Researcher: The target is the sulfur carrier subunit of molybdopterin synthase from Bacilli: MIEIKLFAYLSEKLGPQISYTLPETITKQSLLALLAETYPTLSDELKHCNVAVNQAFISEQAVFFTTDIKELAIIPPVSGG

The starting binder is an antibody Fv: VH: QVQLQESGPGLVKPSETLSLTCTVSGFSVKNSILHWVRQAPGKGLEWLGVILEDGSTHYNTPFTSRLTISVDTSKNQFSLKLSSVTAADTAVYYCARSRKGSIDHWGQGTLVTVSS VL: EIVLTQSPDFQSVTPKEKVTITCRASQSVNKNLHWYQQKPDQSPKLLIKHTNELVSGIPSRFSGSGSGTDFTLTINSLEAEDAATYYCQQGYELPITFGQGTKLEIK

The two are predicted to dock like this:
């Protein structure tokens, strides 16, 4: 069970953080897909988000082991900016 | 008891395909994270690739065009195929299981020699 | 990929002395750094997982410390059976990577 920090629109809908049980490994794509299954009304928004692990954005190809992640954040894209 | 055991030919000709099987006991290969690692004689450990708990495979960059890792759930086995081998592929090959990012069990290792 | 650099490559040590081996990562791996012992003609054996968690059955003279990029394996009073090659490994992301190894011999 880990706390995932949420920002902008996601935070407005779900609050500043959610508790979530992660599989042993994640990618950016697999994490966002899991969240979209849990929160189907946010599916379109989630597919455009970035993921930060320990204050660093992760690349599309990165595969992370979820053990001992200190910070995990879902960050919507900045529009107009 | 958790055990992994490699099997396959110890001698492979250049340009042919190296094929190894890992037979597992004490746990199921289904939904496990399973690796192949090799060690050239007198050298360090080199990670080849993994099959993850969801069945997806990931290969180390030098091997992406030559390596296939697959699982046979019915036999509780997983396998390695490495195509187009050269003498540089001579090594001891280990199958291994990881939990939470560490490899907690290793097979005994099998030496594969690539020679004419 | 994350490069792990061990130091020293080789050390000849008198029994009962304290041995320190370091592992430096090219980027932070948090605490996802693990240590293995490999004796000649044997498979590697997990000694310490997640920086400082001693594996069941491993003697208490082994310990680990560090975080981020700098990690240390310590053998507090070396025994003859500790002559081996030691590897660090990061489990933070794929590809998992190993240090180049540190060979310990007994004087």
């Amino acid at each position: 069970m880990i706390e995932i920090k949420l920002f902008a629109y996601l935070s407005e809908k779900l609050g500043p953080q959610i508790s979530y049980t992660l599989p042993e490994t994640i990618t950016k794509q697999s994490l966002l897909a899991l969240l979209a299954e849990t929160y189907p009304t946010l599916s379109d928004e989630l597919k455009h988000c970035n993921v930060a692990v320990n204050q660093a954005f992760i690349s599309e190809q990165a595969v992370f082991f979820t053990t001992d992640i200190k910070e995990l954040a879902i960050i919507p894209p900045v529009s107009g900016g | 008891q958790v055990q992994l055991q490699e099997s396959g030919p110890g001698l492979v000709k250049p340009s042919e395909t190296l094929s190894l099987t890992c037979t597992v006991s004490g746990f199921s290969v289904k939904n496990s994270i399973l690796h192949w690692v090799r060690q050239a004689p007198g050298k360090g450990l080199e990670w080849l690739g993994v099959i993850l708990e969801d069945g997806s495979t990931h290969y180390n960059t030098p091997f992406t065009s030559r390596l296939t890792i697959s699982v046979d759930t019915s036999k509780n086995q997983f396998s390695l195929k490495l195509s187009s081998v050269t003498a540089a592929d001579t090594a001891v090959y280990y199958c291994a299981r990881s939990r939470k990012g560490s490899i907690d069990h290793w097979g005994q290792g099998t030496l594969v020699t690539v020679s004419s | 990929e994350i490069v792990l650099t061990q130091s020293p490559d080789f050390q000849s040590v008198t029994p009962k002395e304290k041995v320190t081996i370091t592992c430096r990562a090219s980027q932070s791996v948090n605490k996802n750094l693990h240590w293995y012992q490999q004796k000649p003609d044997q498979s590697p054996k997990l000694l310490i997982k997640h920086t400082n968690e001693l594996v069941s059955g491993i003697p208490s003279r082994f310990s680990g410390s560090g975080s981020g990029t700098d990690f240390t394996l310590t053998i507090n009073s070396l025994e003859a059976e500790d002559a081996a090659t030691y590897y660090c490994q990061q489990g933070y992301e794929l590809p998992i990577t190993f240090g180049q190894g540190t060979k310990l011999e007994i004087k």

Where do they meet?

Modeller: Mainly at the target's loops. I call the antibody's heavy and light chains HC and LC, each numbered sequentially rather than by an antibody scheme. HC I33, L52, E53 and K100 gather around target E24 and T25, while HC K100 and LC H50 rest against target T67. In CDR-L3, LC Y92, E93, L94 and I96 cover a hydrophobic stretch of the target, V63, F64 and F65. These structures, and all the effects on binding, are computed predictions rather than laboratory measurements.

Researcher: What happens with HC K100S, LC G91L and LC Y92D together?

Modeller: A large predicted loss, so the starting design stays. Originally, HC K100 hydrogen-bonds through its backbone to target E24, LC G91 grazes target F65, and LC Y92 lies against target F64 while pairing backbones with F65. The variant cannot be placed reliably. A charge beside F64 or crowding near F65 could be responsible, but the substitutions cannot be judged separately.

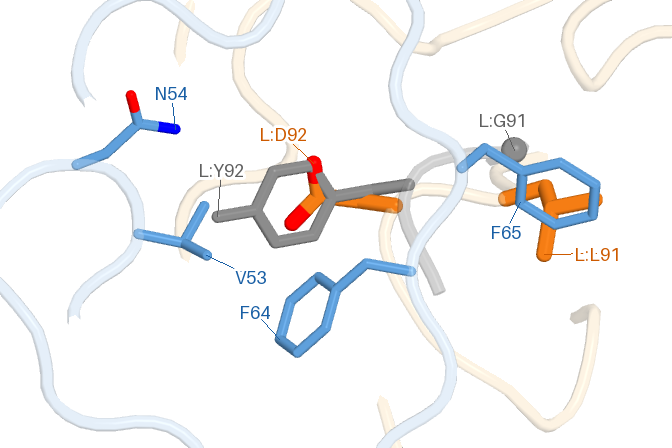
LC Y92D and G91L overlaid on the earlier pose near target V53, N54, F64 and F65, with old side chains gray, new ones orange and target residues blue. Only one of the repeated predictions is pictured each time, with dashes for its possible hydrogen bonds; some don't hold up in repeat predictions, and the text doesn't count them.

Researcher: And HC L52H alone?

Modeller: It is predicted to bind far worse. The leucine, in CDR-H2, sits against target T25, and with histidine no dependable complex emerges. A flat, polar ring may be a poor replacement for a branched aliphatic group here.

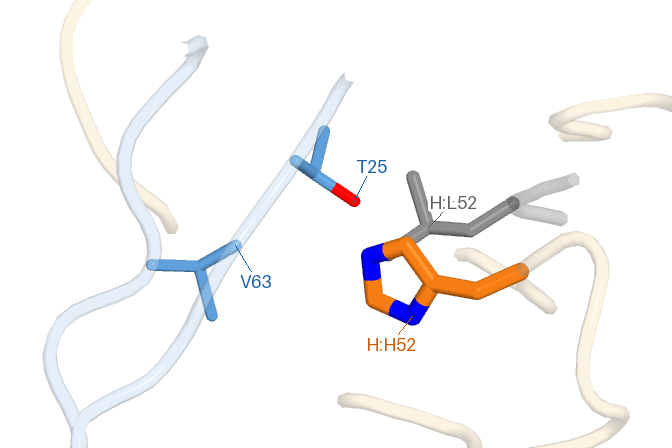
HC L52H beside target T25 and V63.

Researcher: What about HC S102A with LC E93V?

Modeller: The pair is predicted to improve binding, and both substitutions carry forward. HC 102, in CDR-H3, has no consistent target contact as serine or alanine. LC 93 touches target F64 before and after. Valine plausibly suits that aromatic surface better than charged glutamate, although an indirect contribution from the alanine is also possible.

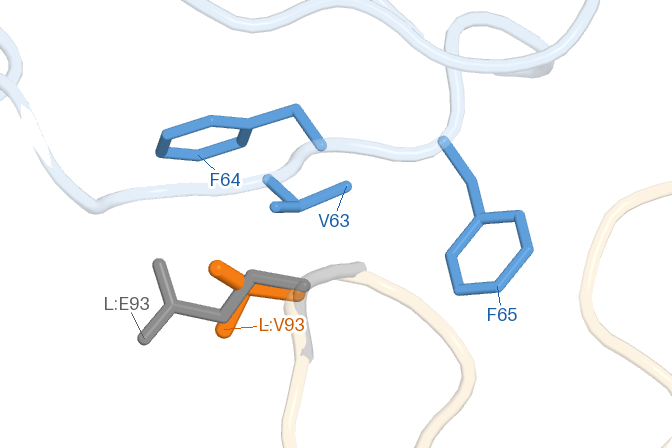
LC E93V beside target V63, F64 and F65.

Researcher: How does HC L52Y fare on that background?

Modeller: It brings a large predicted loss, and leucine stays. No trustworthy arrangement replaces the one with leucine against target T25. Since histidine behaves similarly, I infer that this spot accommodates rings poorly.

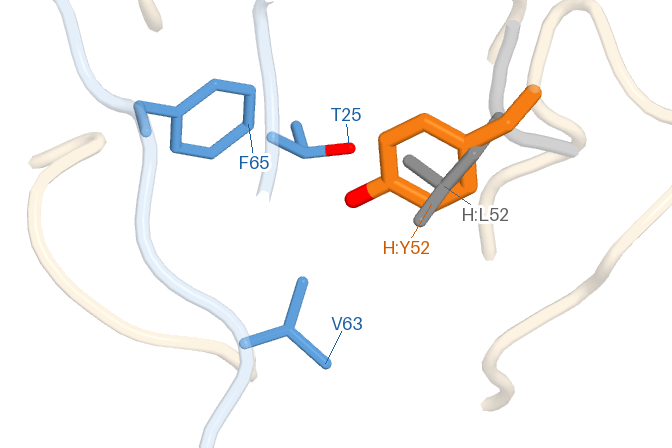
HC L52Y overlaid on the earlier pose near target T25, V63 and F65.

Researcher: What does HC G101V do?

Modeller: It is predicted to impair binding severely. This CDR-H3 glycine only brushes target E24 and F65, yet valine leaves the antibody's placement uncertain. Glycine takes little room and allows backbone angles that valine resists, so either space or loop shape may matter.

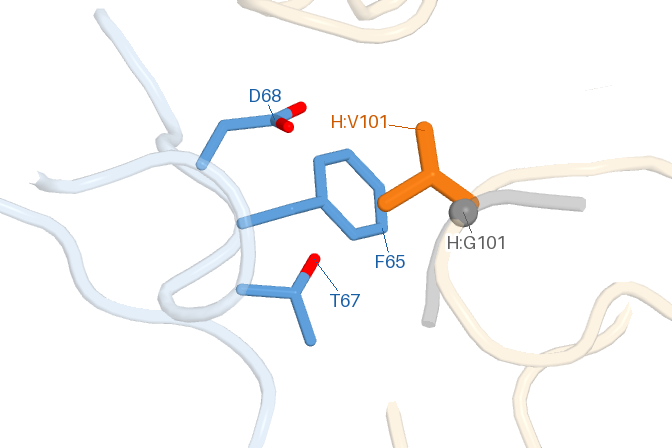
HC G101V near target F65, T67 and D68.

Researcher: Suppose HC R99E comes with LC N32D and Y92L.

Modeller: That variant is predicted to bind worse and is set aside. HC 99 skims target E24 with either charge. LC N32, in CDR-L1, hardly reaches target T67 and D68, whereas aspartate presses against D68, bringing negative charges together. At LC 92, leucine keeps the contacts with target F64 and F65 but lacks the hydrogen bond to target N54 that tyrosine makes in the best design so far.

Elsewhere, LC N30 gains hydrogen bonds to target N54 and the D68 backbone, LC H50 gains one to D68, and LC K31 loses its backbone bond to D68. Repulsion and the lost bonds may outweigh the additions.

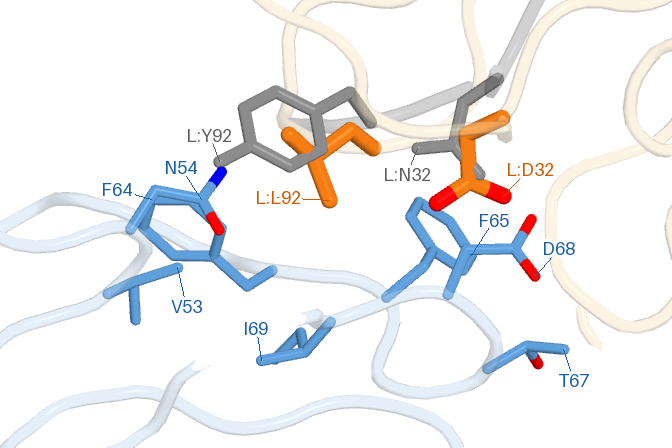
LC Y92L and N32D with target N54, F64, F65, T67 and D68.

Researcher: How about tyrosines along CDR-L3, LC V93Y and L94Y?

Modeller: The predicted loss is large. LC V93 normally meets target F64, while LC L94 nestles against target V63 and F65 and shares a backbone hydrogen bond with V63. The variant has no convincing bound position. The rings may be too bulky to let the backbones approach, though either substitution could dominate.

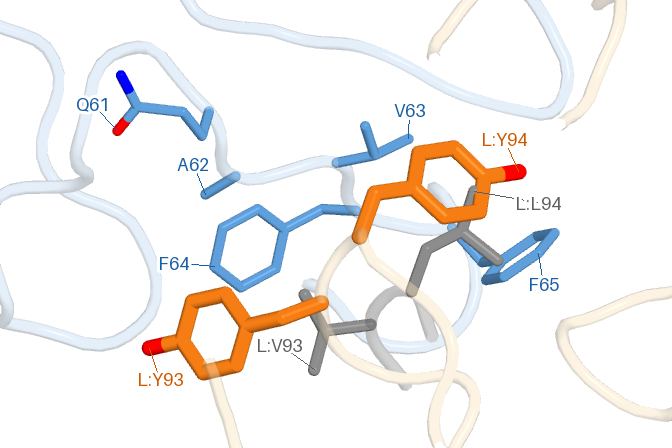
LC V93Y and L94Y along target Q61 through F65.

Researcher: And LC N30Q by itself?

Modeller: A predicted gain, making this the best design so far. The CDR-L1 asparagine has only glancing contact with target N54 and D68, while glutamine settles against N54. Its extra methylene probably supplies useful reach in this setting while keeping a neutral amide.

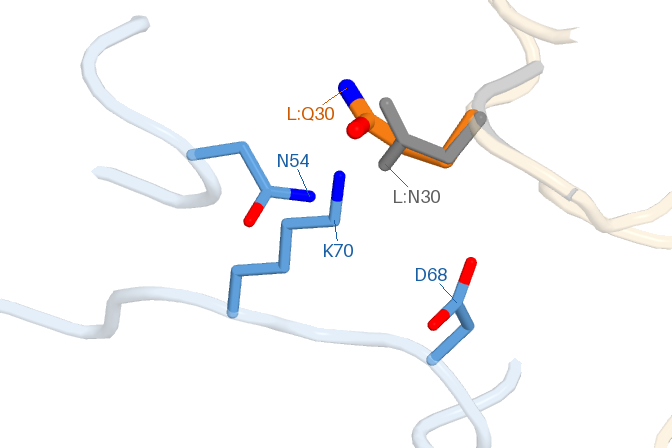
LC N30Q near target N54, D68 and K70.

Researcher: What follows from HC E53D with LC V93E and I96V?

Modeller: Binding is predicted to be far worse. Beforehand, HC E53 in CDR-H2 hydrogen-bonds to the backbone of target E24 and T25 and to the T25 side chain, while LC V93 and I96 contact target F64 and F65 respectively. Afterwards, the complex is too uncertain to read. Shortening side chains while restoring a charge beside F64 might weaken the hold of both chains.

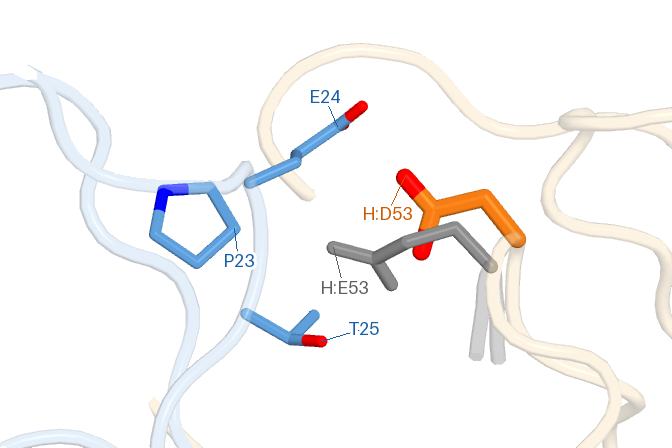
HC E53D beside target P23, E24 and T25.

Researcher: Take HC E53I and R99K with LC Y92D.

Modeller: This is also a large predicted loss, with no reliable docking. Isoleucine cannot make the side-chain hydrogen bonds of HC E53, and aspartate removes the LC 92 ring from target F64. Those seem likelier causes than the conservative change at HC 99, which scarcely meets target E24, but none is isolated.

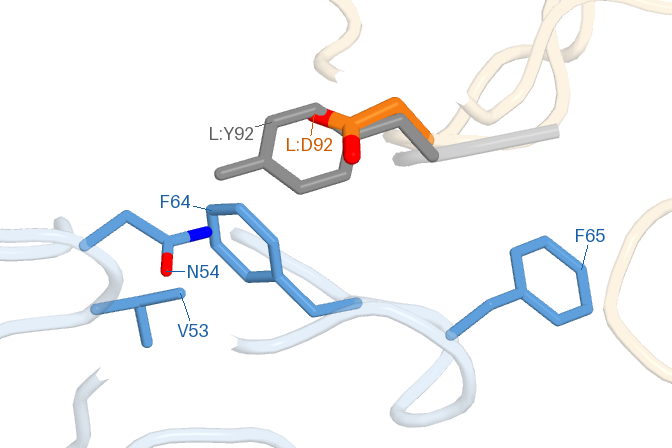
LC Y92D overlaid on the earlier pose near target V53, N54, F64 and F65.

Researcher: What of LC Q30S, G91W and L94M?

Modeller: Together they are predicted to impair binding greatly. They alter the residue touching target N54, the glycine next to target F65 and the leucine against target V63 and F65. No credible new contacts can be assigned. Tryptophan in a space occupied by glycine is a natural suspect, though the other substitutions may contribute.

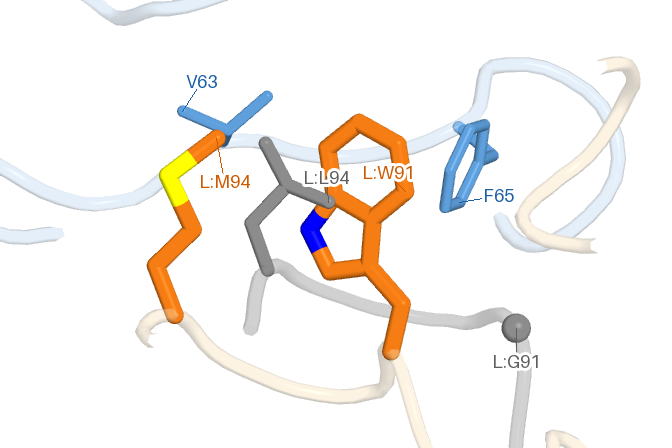
LC L94M and G91W beside target V63 and F65.

Researcher: And LC Q30Y with Y92Q?

Modeller: A predicted loss, so neither is kept. Tyrosine at LC 30 still rests on target N54. Glutamine at LC 92 preserves the contact with target F64 and the backbone pairing with F65, but the hydrogen bond to N54 disappears. That may cost something when LC 30 supplies no replacement bond.

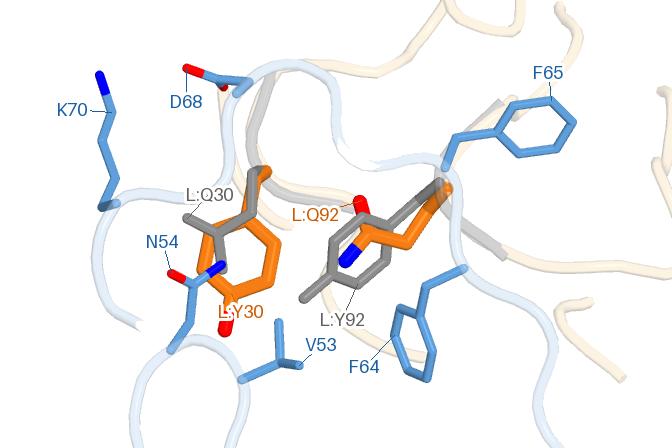
LC Y92Q and Q30Y with target N54, F64, F65 and D68.

Researcher: How does HC E53D do alongside LC Y92H?

Modeller: It is predicted to bind worse, leaving the best design so far unchanged. The shorter aspartate loses the hydrogen bonds to target E24 and T25 and puts its negative charge near that of E24. Histidine maintains the contacts with target F64 and F65 but gives up the bond to N54. Either change could account for the result.

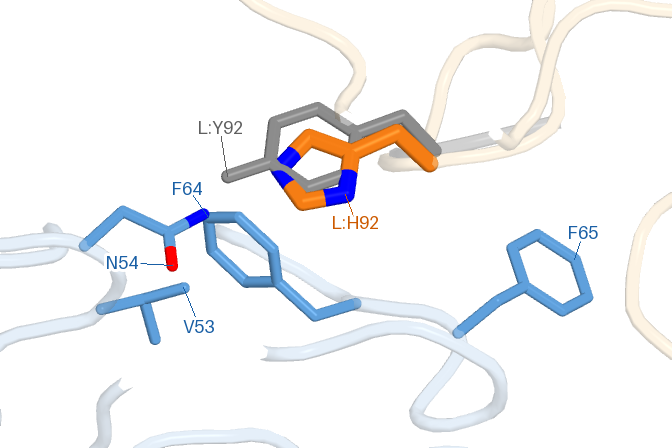
LC Y92H beside target V53, N54, F64 and F65.

Researcher: What about HC K100E with LC Q30D and G91L?

Modeller: The prediction is a large loss. HC K100 had contacted target E24 and T67, LC Q30 target N54, and LC G91 just the edge of target F65. The variant finds no well-defined position. It adds acids near a surface already carrying E24 and D68 and enlarges a glycine, so repulsion and crowding are both plausible.

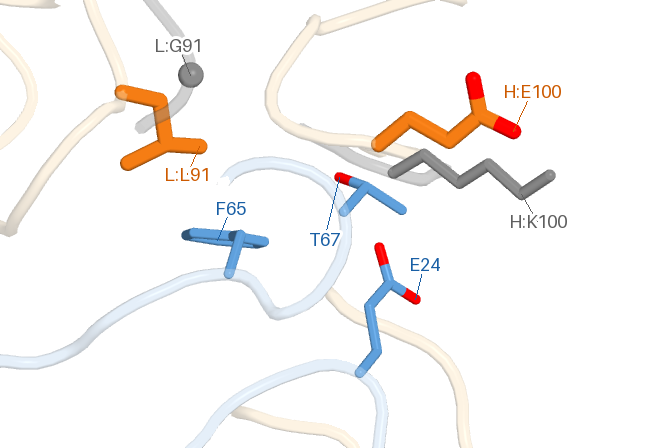
HC K100E and LC G91L near target E24, F65 and T67.

Researcher: Consider HC I33H and E53N with LC V93L.

Modeller: That combination is predicted to bind far worse. HC 33, in CDR-H1, shifts from target E24 to T25, and HC 53 trades its hydrogen bonds for a faint touch on E24. LC 93 remains against target F64. LC N32 and Y92 gain contacts with target D68, but LC Q30 leaves target N54, LC H50 leaves target T67, and LC Y92 loses its backbone bond to target F65. This suggests that the whole interface shifts.

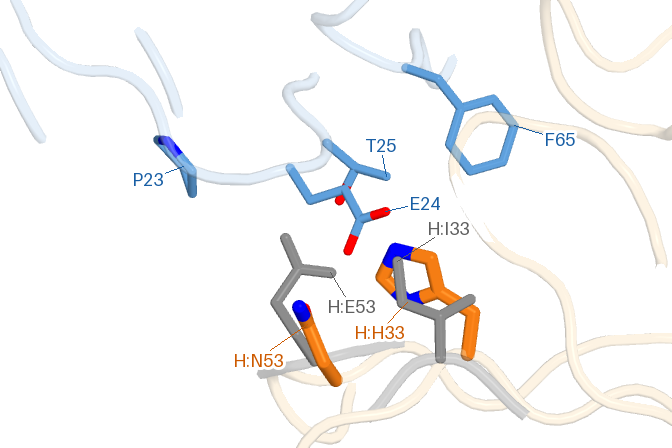
HC I33H and E53N near target P23, E24, T25 and F65.

Researcher: And HC E53D with LC Q30N and Y92H?

Modeller: This is predicted to improve binding, and all three are kept. HC D53 again loses its hydrogen bonds and sits near the like charge of target E24. LC H92 again holds target F64 and F65 without bonding to N54. Now, however, LC N30 hydrogen-bonds to target N54 and the D68 backbone, where glutamine only leaned on N54, and LC K31 gains packing against D68.

Only LC 30 distinguishes this from the earlier HC E53D and LC Y92H variant, so asparagine makes the difference here, perhaps by taking over the N54 bond that tyrosine supplied. The contacts reveal no benefit from the aspartate itself.

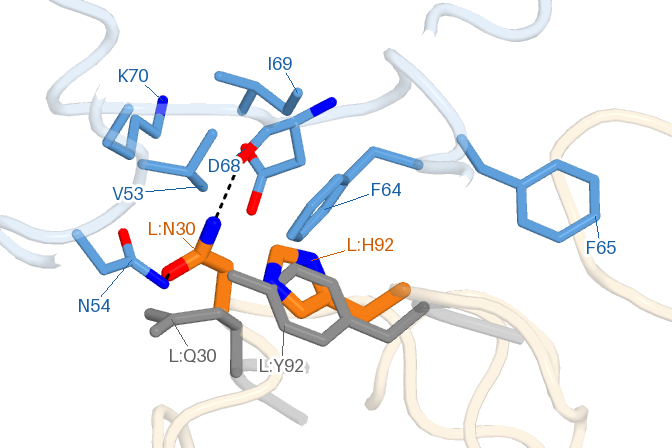
LC Y92H and Q30N with target N54, F64, F65 and D68.

Researcher: Which design comes out best overall?

Modeller: That one: VH: QVQLQESGPGLVKPSETLSLTCTVSGFSVKNSILHWVRQAPGKGLEWLGVILDDGSTHYNTPFTSRLTISVDTSKNQFSLKLSSVTAADTAVYYCARSRKGAIDHWGQGTLVTVSS VL: EIVLTQSPDFQSVTPKEKVTITCRASQSVNKNLHWYQQKPDQSPKLLIKHTNELVSGIPSRFSGSGSGTDFTLTINSLEAEDAATYYCQQGHVLPITFGQGTKLEIK

It carries HC E53D and S102A and LC Y92H and E93V, with LC 30 back at its original asparagine. It is predicted to bind far better than the start, and its interface is modelled with confidence.

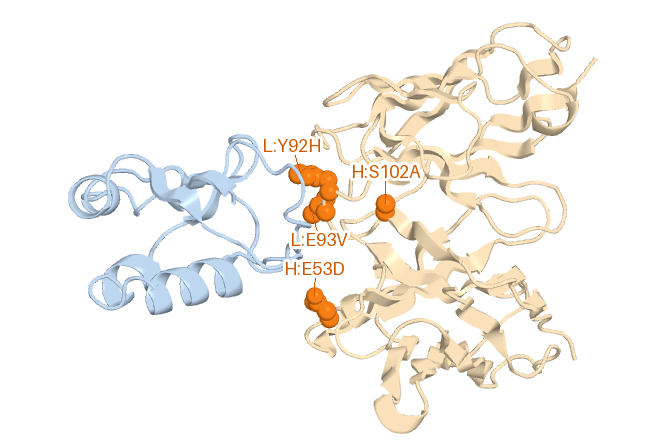
The final complex, with the target pale blue, the binder pale orange and side chains that differ from the start as orange spheres.

Researcher: What does this target want from a binder?

Modeller: The predictions favor a CDR-L3 whose backbone pairs with target V63 and F65, with a ring at LC 92 and aliphatic side chains at LC 93, 94 and 96. Near target N54 and D68, they favor neutral amides at LC 30 and 32. Choose LC 30 together with its partners: glutamine does better with LC Y92 and HC E53, asparagine with LC H92 and HC D53. Around target E24, T25 and T67, the favored designs retain HC I33, L52 and K100, an acid at HC 53, and LC H50.

The predictions argue against histidine or tyrosine at HC 52 and valine in place of HC G101. Less certainly, because these changes come in combinations, they favor keeping LC G91 small and avoiding tyrosines at LC 93 and 94, acids against target F64, and added negative charge near target E24 and D68.